Designing a minibinder against the O-methyltransferase MdmC

Target, bacterial O-methyltransferase MdmC: MGEMNTWSEVDGYFNSRLLPADPVLDTVLDANAGAGLPAIDVAPNQGKLLYLLAKMKGAANILEIGTLGGYSTIWLARALPEAGRLVSLEYEHKHVVVALDNLRLAGLADKTEIIEGPALESLAALEARGAAPFDFIFIDADKPNNPHYLKWALKLACPGAVIVADNVVRGGEVVQADSKDDRVQGIRQFIDLLAAEPRVEATALQTVGSKGYDGFVLGVISG

Starting binder: RHLTRAEREELYRFARENGIDDDDFRLLYAILQDPDIQHDLPNVSPELQRQVREKYEELRRRR

A model of the two together, with the target as the first chain:
Amino acid sequence: MGEMNTWSEVDGYFNSRLLPADPVLDTVLDANAGAGLPAIDVAPNQGKLLYLLAKMKGAANILEIGTLGGYSTIWLARALPEAGRLVSLEYEHKHVVVALDNLRLAGLADKTEIIEGPALESLAALEARGAAPFDFIFIDADKPNNPHYLKWALKLACPGAVIVADNVVRGGEVVQADSKDDRVQGIRQFIDLLAAEPRVEATALQTVGSKGYDGFVLGVISG
Amino acid sequence: RHLTRAEREELYRFARENGIDDDDFRLLYAILQDPDIQHDLPNVSPELQRQVREKYEELRRRR
């Protein structure tokens, strides 16, 4: 009857075997809820996927666009080597405060930085201070700006950098050229730019699970 | 009072089952928590917003 019930049961089955108990991340999700943040964090297995991609890349300098309460930030930061760094960009002051507390709780404050403000301004500041190149870039923020975030990713990435962009299926509306939803149009423009960009090899995968129907782009940026 | 983690996830699942995406849910949830503050408007029909509000109030009353 409910396809989401089946997806949730299957996620629950895999997660119970493959994701060990994690009191720190449980506390983080409780803190996000207690602070009034919505339950739009990536699912635990999606967070683990980000971690595994960063590990497979050997990522040492990670850029995240969109922090929320820091759940995905922790997964990514856990993949870093000892000297590795992660910079996460977040517009909302409340989210920044919550995420900083969560990163401290996770023991990751020394490896991570959250920059508060409009992401396009923060990206320019990162370039100006010589923070590039990044070898792993996760785009998970306001979708109308995804075309601009791609442009910045190409500018700030090292050869071989991994790029991941979340929430690209939009319930299937992404295929509707005449959509009035600016977020759908932003994703469509982002995909068109990816298709035309010789420096990026990319694909998109649809996903189902406890958080419903979604999907992401995975790509590698060449020199 | 804020919803517990489990109640929050139940509301989220209800919204997703009704076709509300994460961005719209973020806006709608902010409106539910602080209706007196000016918010960006979600791309969600008034009827569906009402259903989400009813679910939210149901969850708050369970204690």

All structures and binding effects here were computed, not measured, and would need experiments to confirm them.

1. The first round changed the binder's D to V at position 22, in helix 2. Predicted binding was weaker. Neither version could be placed reliably on the target, so no contacts explained the difference, and the starting design remained the running best.

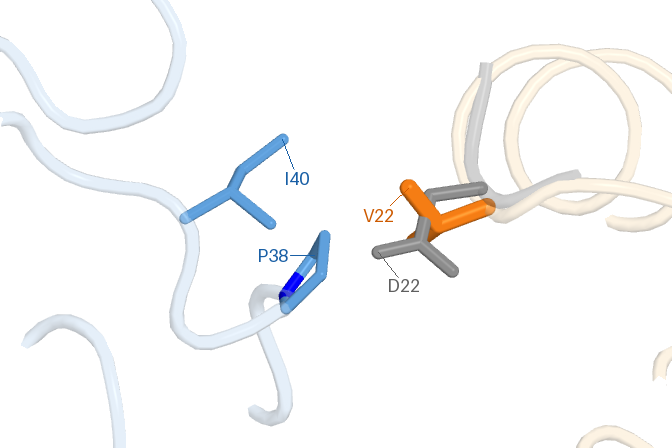
D to V at position 22 near target P38 and I40, with the old binder overlaid on the new pose (old side chain gray, new one orange, target residues blue). The close-ups each come from a single predicted structure, whose polar contacts are dashed; some don't hold up in repeat predictions, and the text doesn't count them.

2. Two mutations in helix 1, R to L at position 13 and R to S at position 16, left predicted affinity about the same. The binding mode was uncertain with or without these two positive charges, and the pair was not kept.

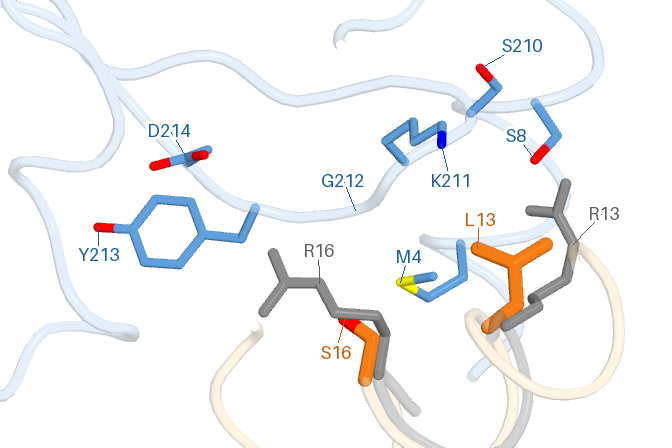
R to L at position 13 and R to S at position 16, with target M4, S8 and S210 through D214.

3. R to V at position 5, early in helix 1, was disfavored by the calculation. A long, charged side chain gave way to a short, branched one, but without a dependable complex the cause stayed unclear.

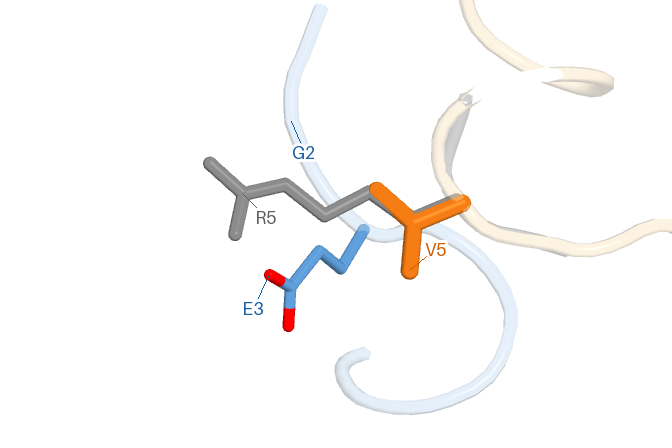
R to V at position 5 beside target G2 and E3, with the old binder overlaid on the new pose.

4. This round combined R to M at position 5 with R to Y at position 8, and predicted affinity decreased. The binder still had no well-defined placement, and the loss could not be assigned to either helix 1 mutation.

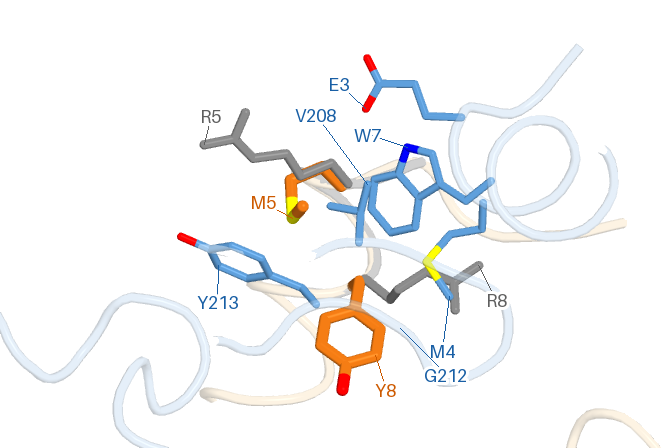
R to M at position 5 and R to Y at position 8 near target M4, W7 and Y213, with the old binder overlaid on the new pose.

5. With R to F at position 8, the design was inferior by the score. The aromatic ring brought no trustworthy interface to interpret, and the starting sequence stayed the running best.

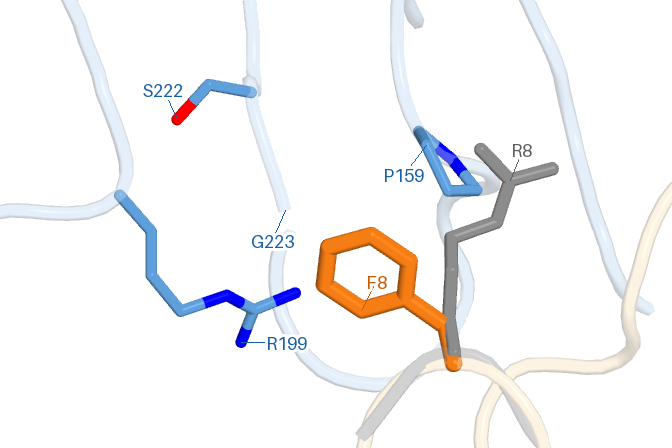
R to F at position 8 with target P159, R199, S222 and G223, the old binder overlaid on the new pose.

6. E to Y at position 17 came together with R to A at position 26. Predicted binding was far stronger, and the binder now took up a defined position. Its Y17, in helix 1, lay against target M1, while A26, in helix 2, rested on target P38. A small nonpolar side chain plausibly suited the proline ring better than a long, charged arginine, although neither mutation was tested alone. Both were carried forward.

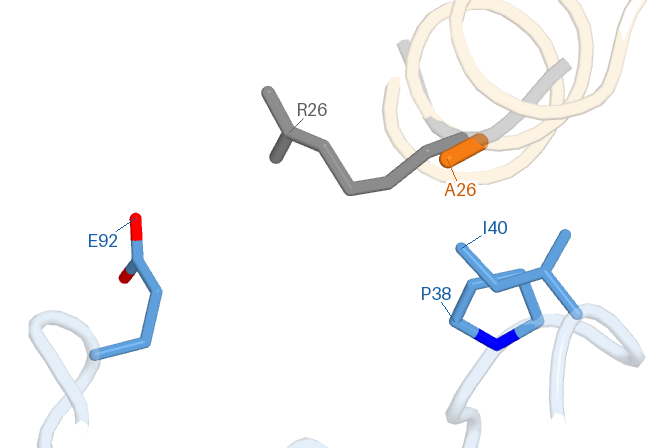
R to A at position 26, with target P38, I40 and E92.

7. In a binder loop, D to S at position 36 increased predicted affinity. Neither side chain made a consistent contact with the target, but binder N43 gained a hydrogen bond to target D181. The benefit may have been indirect, perhaps through loop geometry or the removal of a negative charge. S36 joined the running best.

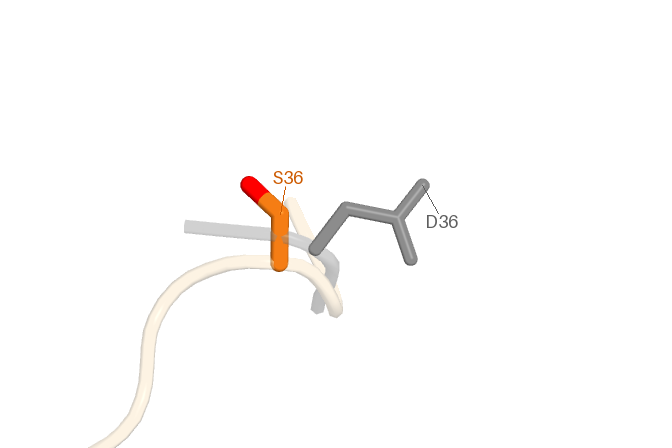
D to S at position 36, with no target residue near enough to be drawn.

8. The calculation strongly disfavored D to F at position 24, in helix 2. Binder D24 had formed a salt bridge with R183 on a target helix. Phenylalanine offered bulk but no charge to pair with that arginine, a likely reason the variant could no longer be docked reliably.

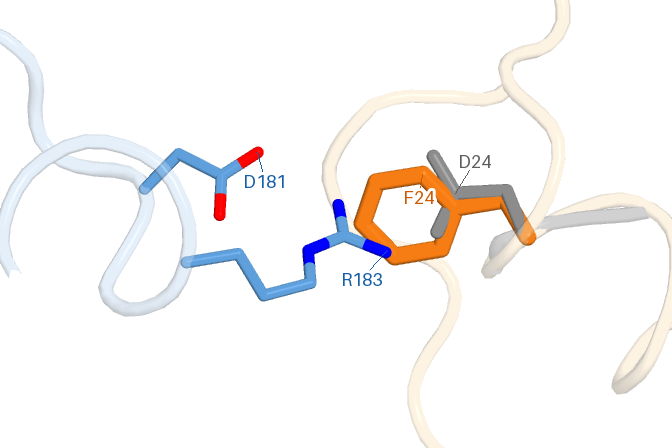
D to F at position 24 near target D181 and R183, with the variant overlaid on the earlier design's pose.

9. After Y to R at position 29, also in helix 2, predicted binding was much weaker. The binder's tyrosine had covered L37 and P38 in a target loop, and with arginine the placement became uncertain. This nonpolar patch seemed better served by a broad ring than by a flexible, charged side chain.

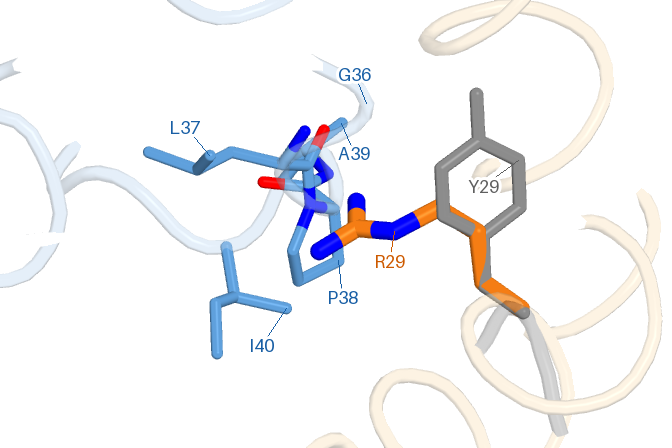
Y to R at position 29 beside target G36 through I40, with the variant overlaid on the earlier design's pose.

10. D to N at position 23 was paired with D to Y at position 24, and predicted affinity decreased sharply. Binder D23 had made salt bridges to target R170 and R183, and D24 had also paired with R183. Neutralizing both acids probably removed an electrostatic anchor, and no clear binding mode remained. This round could not separate their contributions.

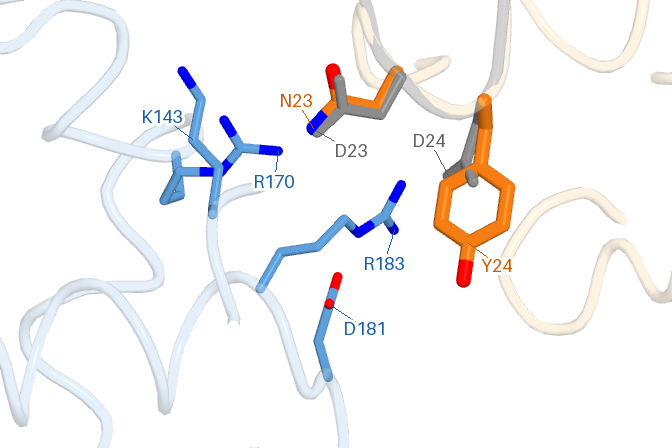
D to N at position 23 and D to Y at position 24 near target K143, R170, D181 and R183, overlaid on the earlier design's pose.

11. R to Y at position 8, this time alone, was far inferior by the score. Binder R8 had lain against target N32, A33, P38 and A39, hydrogen-bonded to the backbone of L37 and P38, and formed a salt bridge with D41. Tyrosine kept the packing at P38 and A39 and bonded to the A39 backbone instead. Among other shifts, binder F25 lost its contact with target P38, while binder R5 gained one with target D30. The rigid ring may have fitted poorly against this loop.

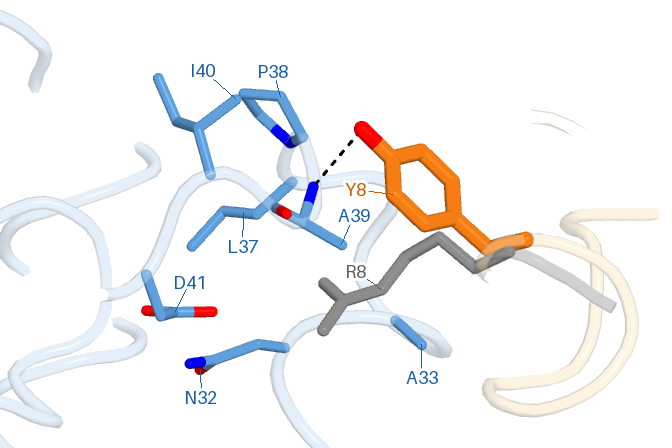
R to Y at position 8, with target N32, A33 and L37 through D41.

12. Changing D to A at position 23 made predicted binding far weaker. Alanine could not replace the salt bridges to target R170 and R183, and the model no longer settled on a complex. This single mutation showed that binder D23 mattered to the prediction even with D24 intact.

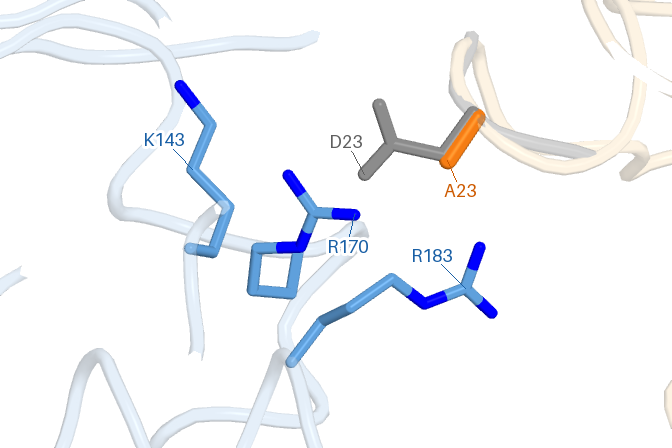
D to A at position 23 near target K143, R170 and R183, with the variant overlaid on the earlier design's pose.

13. R to I at position 5 was heavily disfavored by the calculation. In the running best, R5 paired with D26 and leaned on L29, both in a target helix. With isoleucine the binder's position became unclear, suggesting that a shorter hydrophobic group could not stand in for arginine's reach and charge.

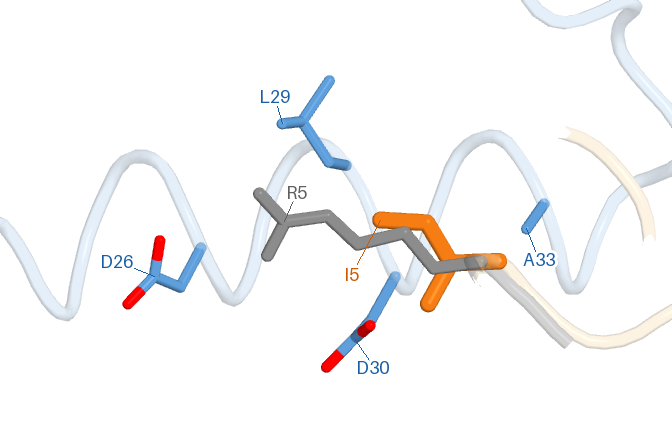
R to I at position 5, with target D26, L29, D30 and A33.

14. Predicted affinity decreased with D to E at position 24. Glutamate preserved the salt bridge to target R183 and also packed against it. Elsewhere, binder Y12 gained contact with target I40, but binder R8 lost its hydrogen bond to the target P38 backbone. The extra methylene may have nudged the binder, so length appeared to matter as well as charge.

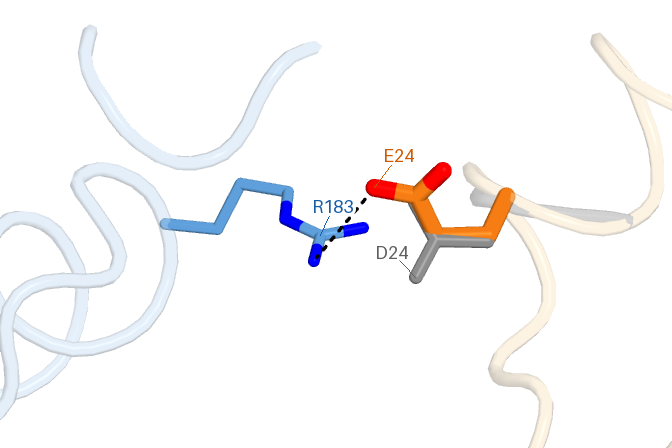
D to E at position 24, with target R183.

15. D to Q at position 24 left the design far inferior to the running best by the score. Glutamine touched target R183 but made no salt bridge. Binder Y12 and R8 changed as they had with glutamate, and binder R13 also lost hydrogen bonds to target N5 and S8. Since glutamine and glutamate are similar in size, the larger penalty here pointed to the value of the negative charge.

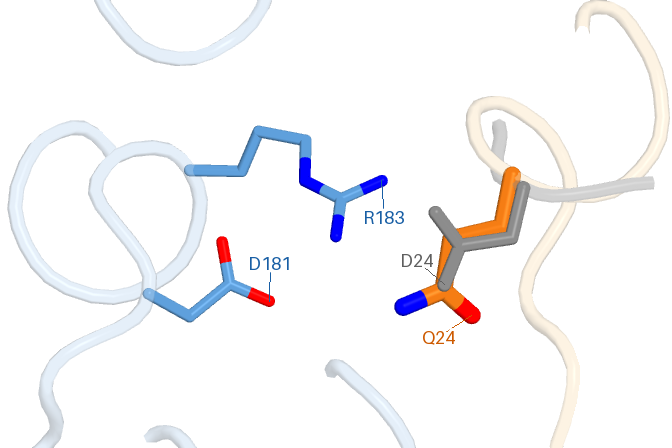
D to Q at position 24, with target D181 and R183.

16. With R to N at position 8, predicted affinity increased greatly. Asparagine gave up several contacts, including the salt bridge to target D41, but kept a hydrogen bond to the L37 backbone and packing against A39. Binder R5 gained contact with target D30, and binder Y12 with target I40. A compact side chain may have let helix 1 sit more comfortably, though both gains had also appeared in losing variants and could not alone explain the result. N8 was carried forward.

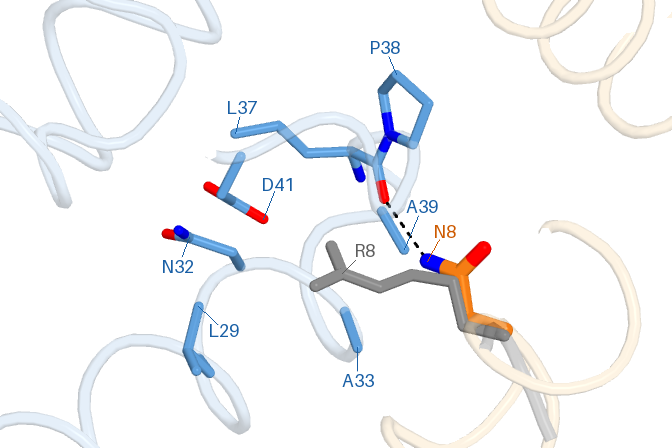
R to N at position 8, with target N32, A33, L37, P38, A39 and D41.

17. N to W at position 8 and A to Y at position 26 together gave much weaker predicted binding. Binder N8 had sat against target L37 and A39, and binder A26 against P38. With two large rings there, no reliable complex emerged. Crowding of the target loop was a reasonable explanation, but either mutation could have been responsible.

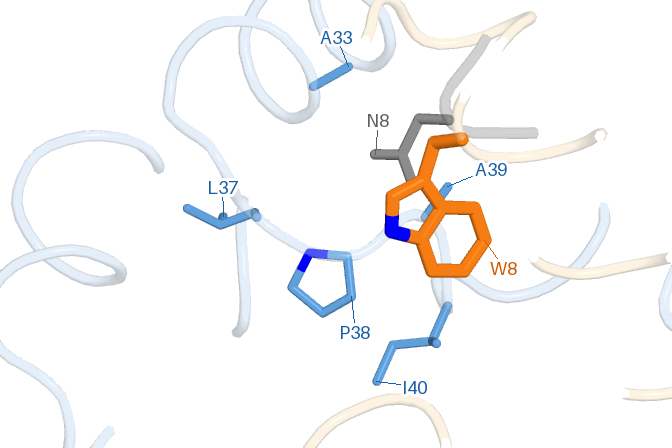
N to W at position 8, with target A33 and L37 through I40.

18. N to L at position 8, combined with D to V at position 22, left predicted affinity essentially unchanged. Leucine lacked the backbone hydrogen bond but nestled against target A33, P38 and A39. Binder D22 had contacted target I40 while lying near the like-charged D214, whereas valine only grazed I40 and N167. Binder D21 also no longer sat close to target D181, and binder F25 lost contact with target P38. Reduced repulsion may have offset the lost interactions, and neither mutation was kept.

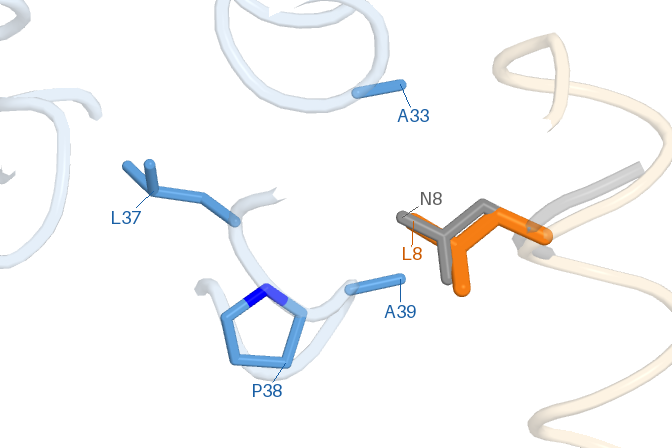
N to L at position 8, with target A33, L37, P38 and A39.

The best design overall came from round 16, with far stronger predicted binding than the start and a confidently modelled interface. It carried R to N at position 8, E to Y at position 17, R to A at position 26 and D to S at position 36.

Final binder: RHLTRAENEELYRFARYNGIDDDDFALLYAILQDPSIQHDLPNVSPELQRQVREKYEELRRRR

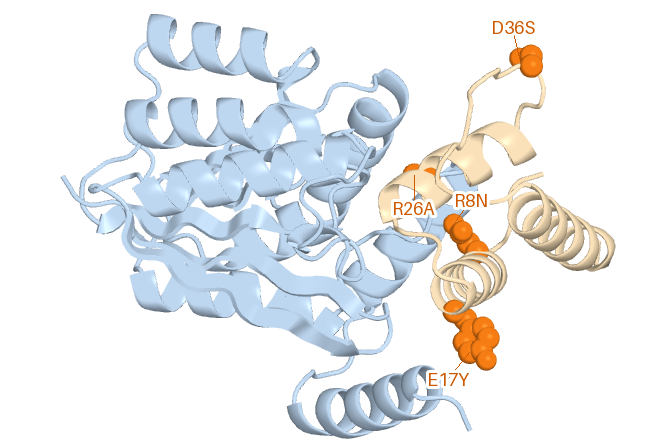
The whole final complex, with the target pale blue, the binder pale orange and the side chains that differ from the start as orange spheres.

Against MdmC, the predictions favored an acidic binder patch, D21, D23 and D24, facing target R170 and R183, with aspartate preferred even over glutamate at position 24. Around target L37 and P38, they favored nonpolar packing from binder F25, a small A26 and an aromatic Y29. Position 8 did best with compact asparagine bonding to that loop's backbone, although leucine was comparable when paired with V22. Binder R5 supplied a long, positive partner for target D26. Binder Y12, R13 and R16 also hydrogen-bonded to the target backbone at S210, K211 and Y213, but their importance was not tested individually. The changes to avoid, by these calculations, were neutralizing position 23 or 24, putting an aromatic ring at position 8, making position 5 hydrophobic, and replacing Y29 with arginine.